Designing a nanobody against a Synechococcus methyltransferase domain-containing protein

Target sequence: MTYVLGTHSEELERLGRQHQIWQAEAMAAWDKAGFKSGDRLLDLGCGPGFASFDLAKRVGSTGQVLGIDQSPSYITYLNKQAAELQLPQLKA

Starting nanobody, numbered sequentially rather than by an antibody scheme: QVQLVESGGGLVQPRGSLRLSCAASGFTVDYSPMSWYRQAPGKEREMVSTILFSADITNYSDSVKGRFTISRDNAKNTVYLHMNSLKPEDTAVYYCNASLLDNDPWGQGTQVTVSS

Co-folded model of the target and the binder:
Amino acid sequence: MTYVLGTHSEELERLGRQHQIWQAEAMAAWDKAGFKSGDRLLDLGCGPGFASFDLAKRVGSTGQVLGIDQSPSYITYLNKQAAELQLPQLKA
Amino acid sequence: QVQLVESGGGLVQPRGSLRLSCAASGFTVDYSPMSWYRQAPGKEREMVSTILFSADITNYSDSVKGRFTISRDNAKNTVYLHMNSLKPEDTAVYYCNASLLDNDPWGQGTQVTVSS
Repeated sequence: MTYVLGTHSEELERLGRQHQIWQAEAMAAWDKAGFKSGDRLLDLGCGPGFASFDLAKRVGSTGQVLGIDQSPSYITYLNKQAAELQLPQLKA
Repeated sequence: QVQLVESGGGLVQPRGSLRLSCAASGFTVDYSPMSWYRQAPGKEREMVSTILFSADITNYSDSVKGRFTISRDNAKNTVYLHMNSLKPEDTAVYYCNASLLDNDPWGQGTQVTVSS
């Protein structure tokens, strides 16, 4: 199988840029859905966690965000960052 | 091609202030978690501060909380560590680190010495 030619750092930039483009619309949708402190949420297809960390901030330390992704490397990366930032409400 | 270069270290008196800079090349700081670590003589390297790809999500070690501030200037592709109320215990080599998907590059370090 041919592996992806781009670097993983370039992939992170692409995903981050994509998240930045849609962030305001996502936040507005979360407001309309009533997401709030203490909620327990799933982030399906979480990638390296751009949306997951926004959700973790919204639900706070009393809530939970569980990220789901088929990529083990994204899951490992996300969990590492959550631990370093002391965000126990976020895991994948 | 990925490189981090720290600068701004030096000798400073107690209760003084200093600003460290970490200039990045080969990637953009906008979308990567960036961290400062430090290592004092005879001690293990320890985390000082981390800033996530959002300026609102930061963490600080207890020993520096309230005195140090991490910030990001995306236009200059640079991360800063603003150090206030410096103590002799803050004497160390300060290192910049990035968390990329394929590696976690480190800078060469910049020496901060707080005289007693």

Every structure and binding outcome here is a computed prediction, not a measurement.

The starting nanobody is the first template, or best design so far. Design 1 adds A55S and S99N. Ala55 has no steady contact, and the Ser99 backbone hydrogen-bonds to target Tyr77. With these edits, the modelled complex seems about as tightly bound. Ser55 reaches target Phe53 and Asp54, and Asn99 adds hydrogen bonds to target Gln81 and Glu84. Such bonds may merely replace bonds to water.

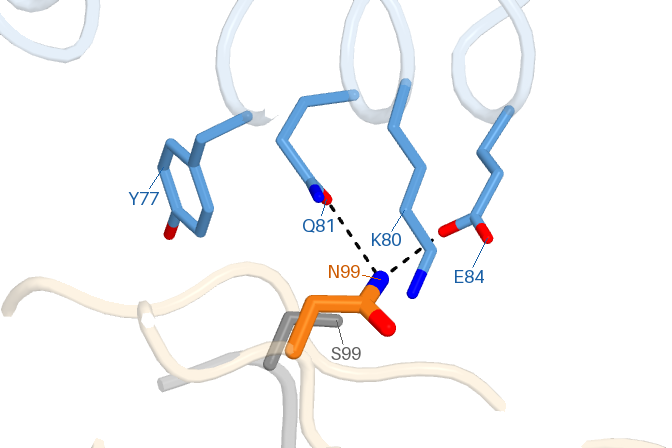
S99N near target Tyr77, Lys80, Gln81 and Glu84, with the old side chain gray, the new one orange and target residues blue. Dashes in these pictures mark polar contacts in a single prediction; the discussion ignores those that don't recur across predictions.

Design 2 pairs A55S with N103D, where neither original residue holds a steady contact. Its predicted classification is affinity-neutral. Neither replacement engages the target consistently, which probably explains the indifference.

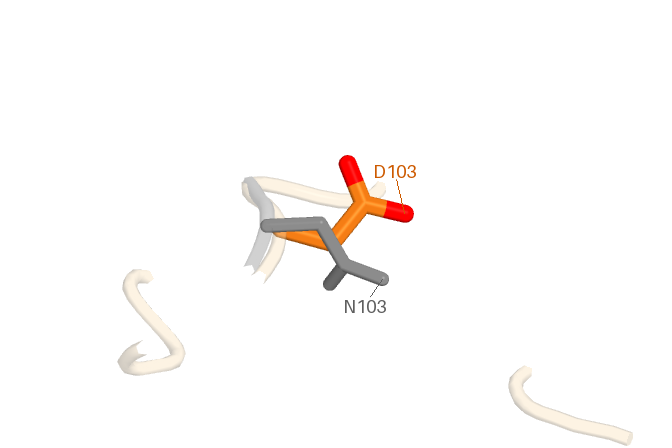
N103D, with no target residue near enough to draw.

Design 3 makes N59G and L101F. Asn59 bonds to the backbone of target Glu84 and touches Leu85, while Leu101 nestles among target His8, Glu11, Leu12, Tyr74 and Tyr77. The predicted binding outlook is negative. No reliable pose emerges, so contacts cannot explain the result.

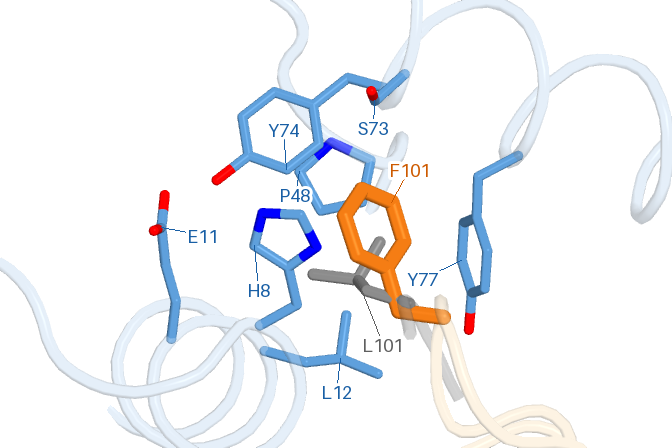
L101F among target His8, Leu12, Tyr74 and Tyr77.

Design 4 combines P33R and S99N. Pro33 rests against target Tyr77 and Gln81, and the Ser99 backbone bonds to that tyrosine. This variant is predicted to bind far more tightly and becomes the template. Arg33 hydrogen-bonds to target Gln81 and lies along Glu84 and Leu85, despite the nearby positive Lys80. Asn99 keeps the backbone bond. Contacts also shift in the second binding loop, CDR2, where Ser54 gains a backbone bond to target Gln23. Since S99N was in a neutral design earlier, the long arginine is the likelier contributor, though it is never tested alone.

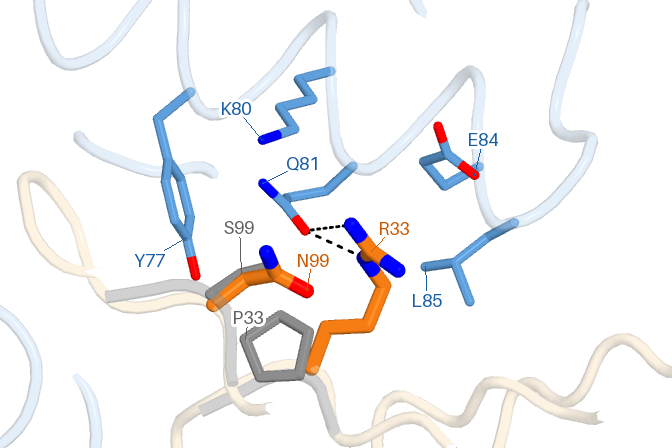
P33R and S99N near target Tyr77, Lys80, Gln81, Glu84 and Leu85.

Design 5 makes Y31F and A55S. Tyr31 covers target Glu13, Gly16, Arg17 and Phe50 and hydrogen-bonds to Gln20. Ala55 now touches target Phe53 and bonds through its backbone to Lys57. The modelled complex seems more tightly bound, and both edits enter the template. Phe31 keeps the ring's packing without the hydrogen bond, and Ser55 adds a bond to target Asp54. The tyrosine hydroxyl appears dispensable, but either edit could supply the gain.

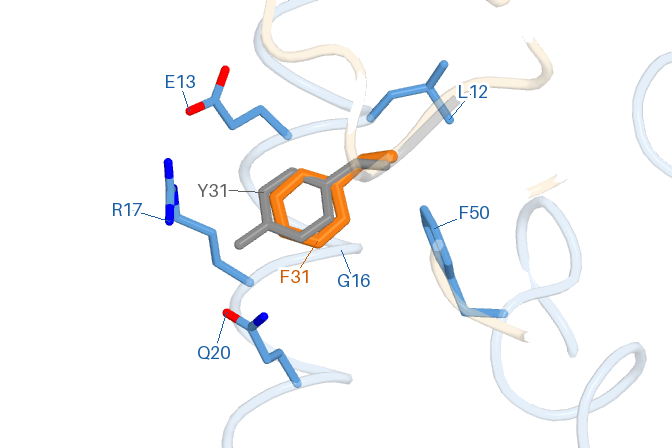
Y31F near target Glu13, Gly16, Arg17, Gln20 and Phe50.

Design 6 introduces T28F and S54D. Thr28 hydrogen-bonds to target Glu13, and the Ser54 backbone to target Gln23. The pair is predicted to reduce affinity. Phe28 only leans on the glutamate, and Asp54 bonds to target Gln20 instead. A hydrophobic ring may be a poor partner for a carboxylate, or the changed bond at 54 may be costly.

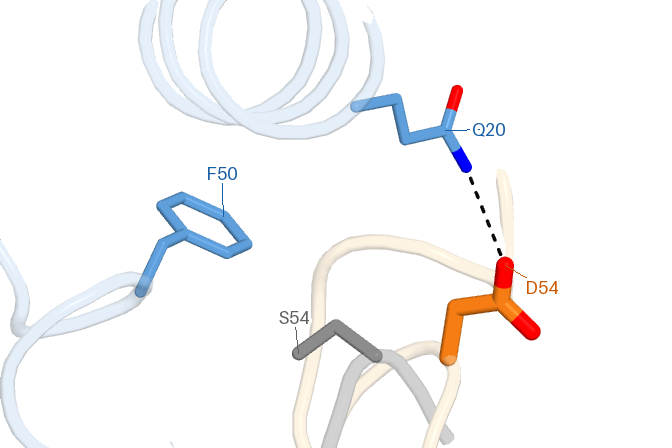
S54D near target Gln20 and Phe50.

Design 7 makes I51R and N99D. Ile51 only grazes target Leu85, and Asn99 holds the backbone bond to target Tyr77. The predicted outlook is positive, and this becomes the template. Arg51 remains peripheral. Asp99 keeps the backbone bond, packs against target Tyr77 and Lys80, forms a salt bridge with that lysine and hydrogen-bonds to Gln81. Charge pairing is the plausible reason, although Arg51 could help indirectly.

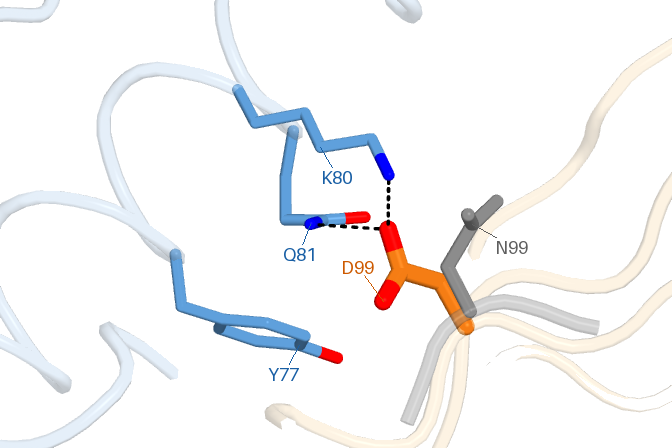
N99D near target Tyr77, Lys80 and Gln81.

Design 8 makes L52I and I57Y. Both original residues contact target Phe53 and Leu85, and Ile57 also reaches Lys57 and Leu87. The variant is predicted to bind less tightly than the template. Those contacts persist and Tyr57 adds hydrogen bonds to the target backbone, but binder Ser55 loses its bond to target Asp54, and binder Asp56 its salt bridge to target Lys57. The altered shapes may displace the loop.

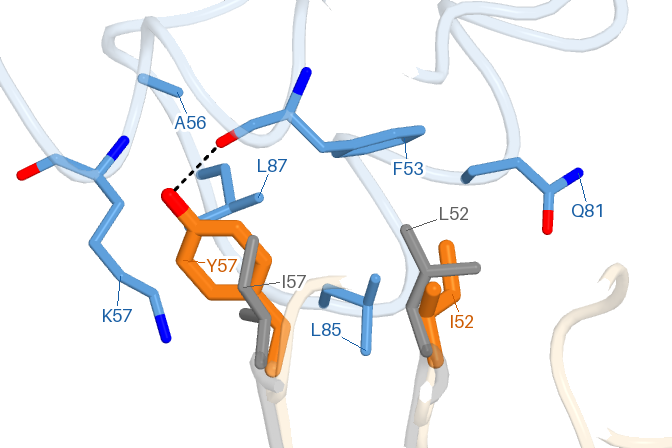
L52I and I57Y near target Phe53, Lys57, Leu85 and Leu87.

Design 9 makes F31Y and S55V. Phe31 lies across target Glu13, Gly16, Arg17, Gln20 and Phe50, while Ser55 contacts target Phe53, Asp54 and Lys57. The modelled complex seems about as tightly bound, so the template stays. Tyr31 regains the bond to target Gln20, whereas Val55 gives up the one to Asp54, and binder Asp56 loses its salt bridge. These changes may offset one another or individually matter little.

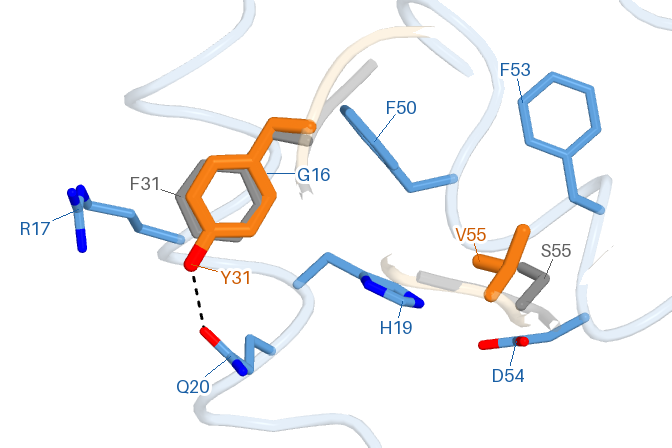
F31Y and S55V near target Gln20, Phe50, Phe53 and Asp54.

Design 10 makes L52A and D56F. Leu52 sits against target Phe53 and Leu85, and Asp56 holds target Lys57 by a salt bridge and a backbone bond. The edits are predicted to reduce affinity greatly. Ala52 no longer reaches the phenylalanine, and Phe56 simply rests on the lysine. Losing hydrophobic packing and a charge pair together probably undermines CDR2.

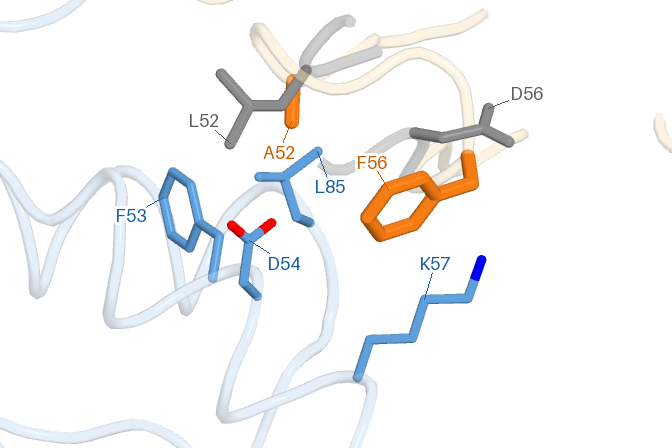
L52A and D56F near target Phe53, Lys57 and Leu85.

Design 11 makes F31T and L100G. Phe31 spans the patch from target Glu13 to Gln20 and Phe50, and Leu100 touches target Ser9. The predicted outlook is strongly negative. Thr31 retains only target Gly16 and Gln20, and Gly100 makes little contact. A helix glycine leaves a shallow hollow that a ring probably covers better than threonine, and glycine at 100 may also loosen the binder's CDR3 loop.

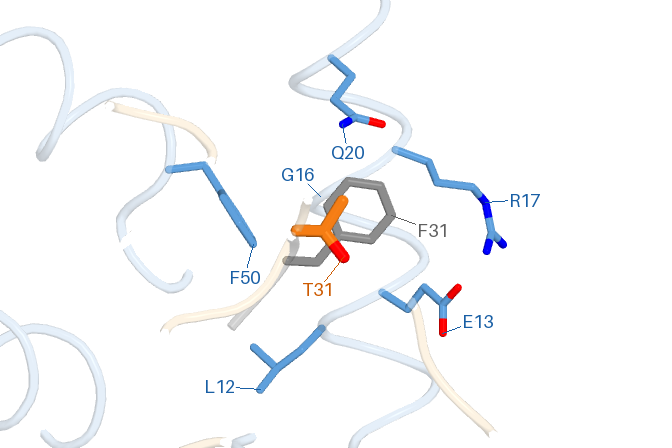
F31T near target Glu13, Gly16, Arg17, Gln20 and Phe50.

Design 12 makes S54H and L101Y. Ser54 contacts target Gln23 and Phe50, and Leu101 fits among target His8, Leu12, Tyr74 and Tyr77. The variant is predicted to bind less tightly than the template. His54 preserves the serine's contacts, while Tyr101 leaves target Leu12 and bonds to Ser73. Both designs with a ring at 101 fare worse, suggesting that leucine fits better, though each carries another edit.

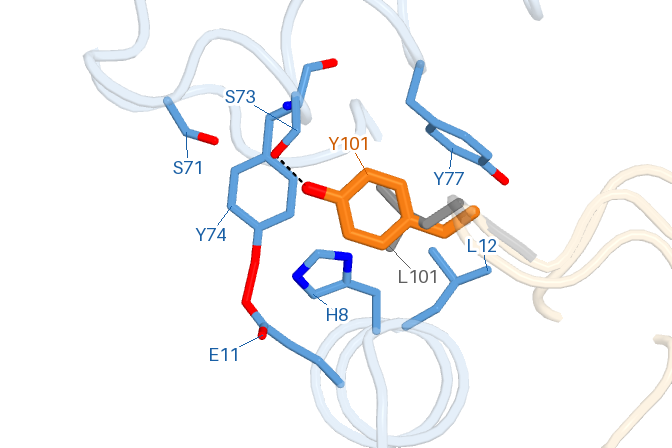
L101Y among target His8, Leu12, Ser73, Tyr74 and Tyr77.

Design 13 makes D99L and D102T. Asp99 pairs with target Lys80 and bonds to Gln81, and Asp102 hydrogen-bonds to target His8. The modelled complex seems more loosely bound. Both replacements keep some packing but lose these polar links. Binder Arg33 gains a salt bridge to target Glu84, which apparently does not compensate.

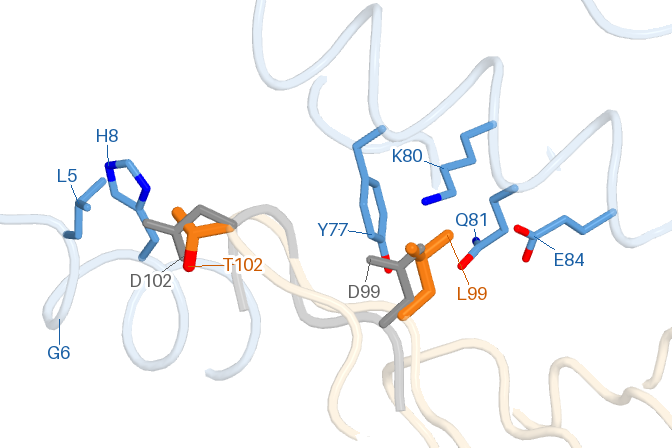
D99L and D102T near target His8, Tyr77, Lys80 and Gln81.

Design 14 makes R33D and D99Q. Arg33 contacts target Gln81, Glu84 and Leu85, while Asp99 forms the salt bridge to target Lys80. The predicted classification is affinity-reducing. Asp33 still bonds to Gln81 but brings negative charge close to Glu84, and Gln99 bonds to that glutamate with no salt bridge to the lysine. Poorer charge matching is the likely cause.

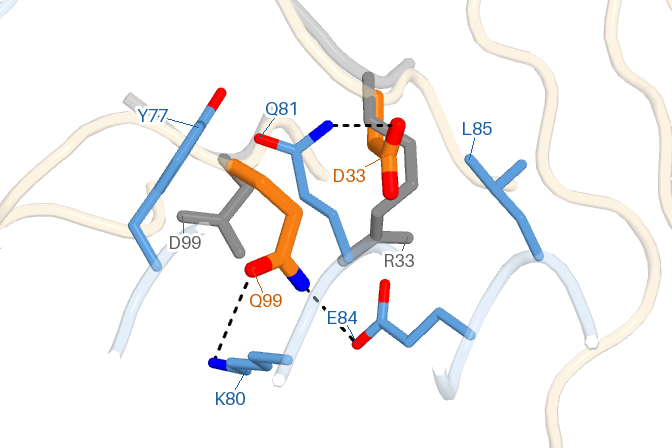
R33D and D99Q near target Lys80, Gln81, Glu84 and Leu85.

Design 15 makes S55F and D104G. Ser55 touches target Phe53 and bonds to Asp54 and Lys57, while Asp104 only brushes target Lys80. The predicted outlook is negative. Gly104 makes little contact. Phe55 spreads onto target His19 and Phe50 but loses the Asp54 bond, and binder Ser54 and Asp56 lose their backbone bonds. Since alanine, serine and valine seem tolerated at 55, the ring may be too bulky.

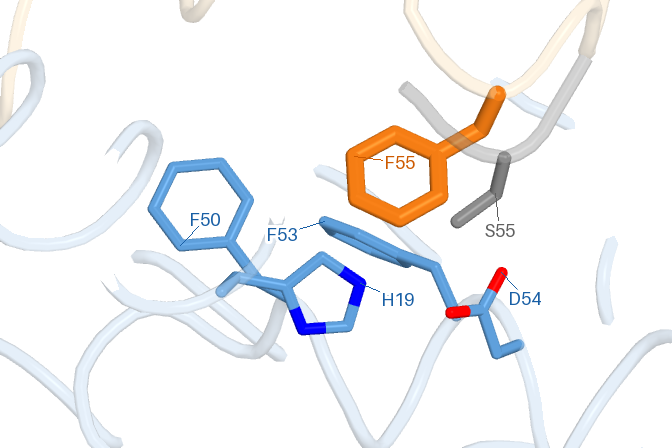
S55F near target His19, Phe50, Phe53 and Asp54.

Design 16 makes D56S and I57V. Asp56 pairs with target Lys57, and Ile57 touches target Phe53, Lys57, Leu85 and Leu87. The variant is predicted to bind less tightly than the template. Ser56 hardly reaches the lysine, and Val57 keeps only Leu85. Lost charge pairing and thinner packing may both contribute.

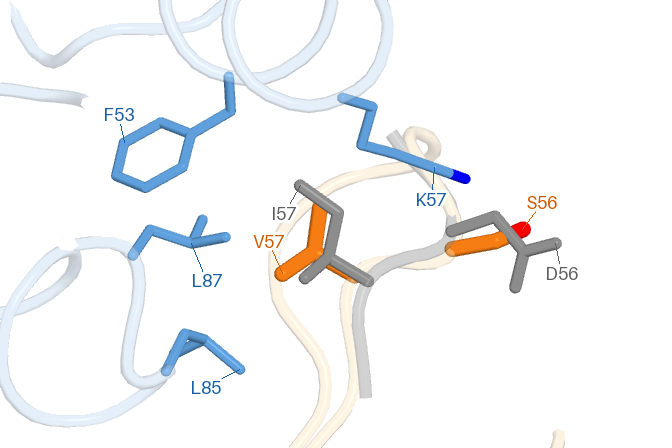
D56S and I57V near target Phe53, Lys57, Leu85 and Leu87.

Design 17 makes L52N and D102E. Leu52 packs against target Phe53 and Leu85, and Asp102 bonds to target His8. The modelled complex seems far more loosely bound. Glu102 retains the histidine contact, whereas Asn52 scarcely meets the hydrophobic patch, and several hydrogen bonds elsewhere disappear. As with alanine earlier, removing the leucine is the likelier cause.

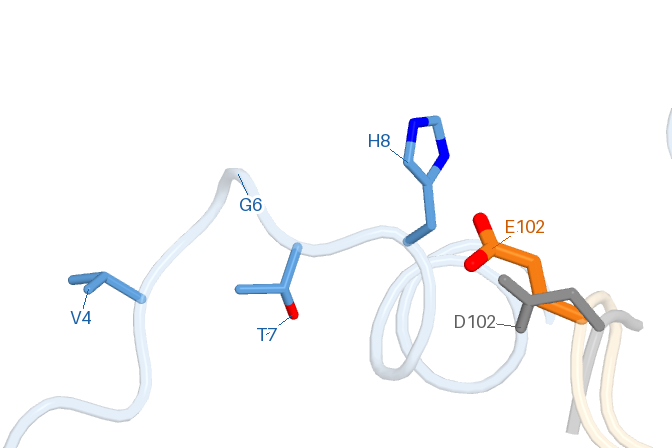
D102E near target Val4, Gly6, Thr7 and His8.

Design 18 makes F27Y and N59T. Phe27 grazes target Glu13, while Asn59 bonds to the backbone of target Glu84 and touches Leu85 and Gln86. The pair is predicted to be affinity-neutral, leaving the template unchanged. Tyr27 stays marginal, and Thr59 bonds to the backbone of Leu85 instead. One backbone bond seems to substitute for the other.

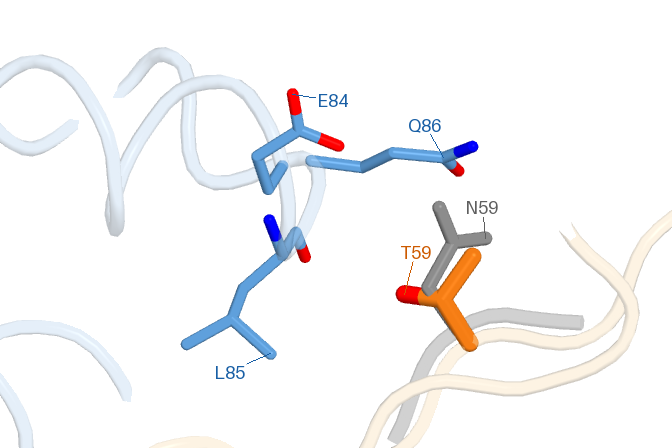
N59T near target Glu84, Leu85 and Gln86.

Design 19 makes F31W and D102T. Phe31 covers the patch around target Gly16, and Asp102 bonds to target His8. The predicted outlook is negative. Trp31 touches the same residues as phenylalanine, but Thr102 again loses the histidine bond, and binder Thr28, Ser54 and Asp56 each lose a polar link. The larger ring may nudge the binder aside, or the change at 102 may be responsible.

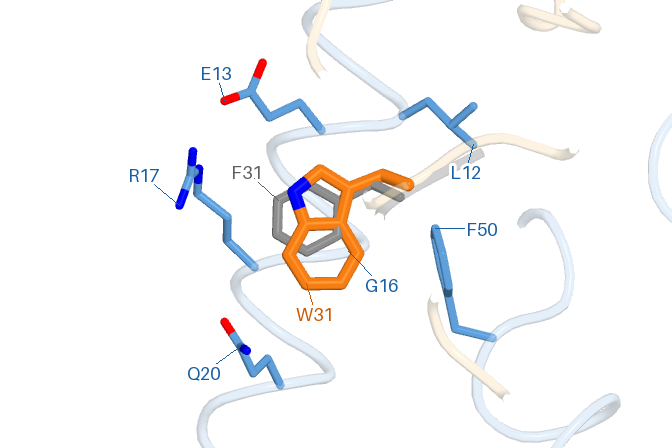
F31W near target Glu13, Gly16, Arg17, Gln20 and Phe50.

The best overall is design 7, which carries Y31F, P33R, I51R, A55S and S99D. It has a confidently modelled interface and is predicted to bind far more tightly than the starting nanobody.

Its sequence is: QVQLVESGGGLVQPRGSLRLSCAASGFTVDFSRMSWYRQAPGKEREMVSTRLFSSDITNYSDSVKGRFTISRDNAKNTVYLHMNSLKPEDTAVYYCNADLLDNDPWGQGTQVTVSS

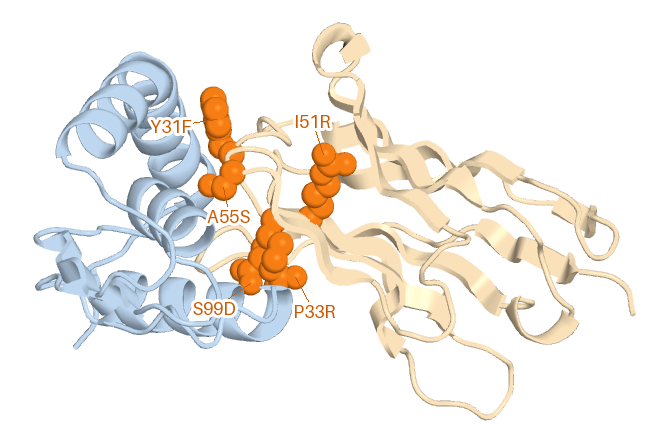
The whole final complex, with the target pale blue, the binder pale orange and side chains that differ from the start as orange spheres.

Because the edits come in pairs, preferences at single positions remain inferences. The predictions favor a binder that covers three patches: phenylalanine or tyrosine at 31 over target Gly16 and Phe50, leucine at 52 and isoleucine at 57 against target Phe53 and Leu85, and leucine at 101 among target Leu12, Tyr74 and Tyr77. Around these, they favor arginine at 33 beside target Gln81 and Glu84, aspartate at 99 for target Lys80, aspartate at 56 for target Lys57, and an acidic side chain at 102 for target His8. Small side chains suit 54 and 55, and hydrogen-bonding ones suit 28 and 59.

The predictions argue against shrinking the hydrophobic anchors, making 52 polar, removing the paired charges, placing an acid at 33, or putting bulky rings at 55, 57 and 101. Added contacts seem of little use when they cost neighboring residues their own.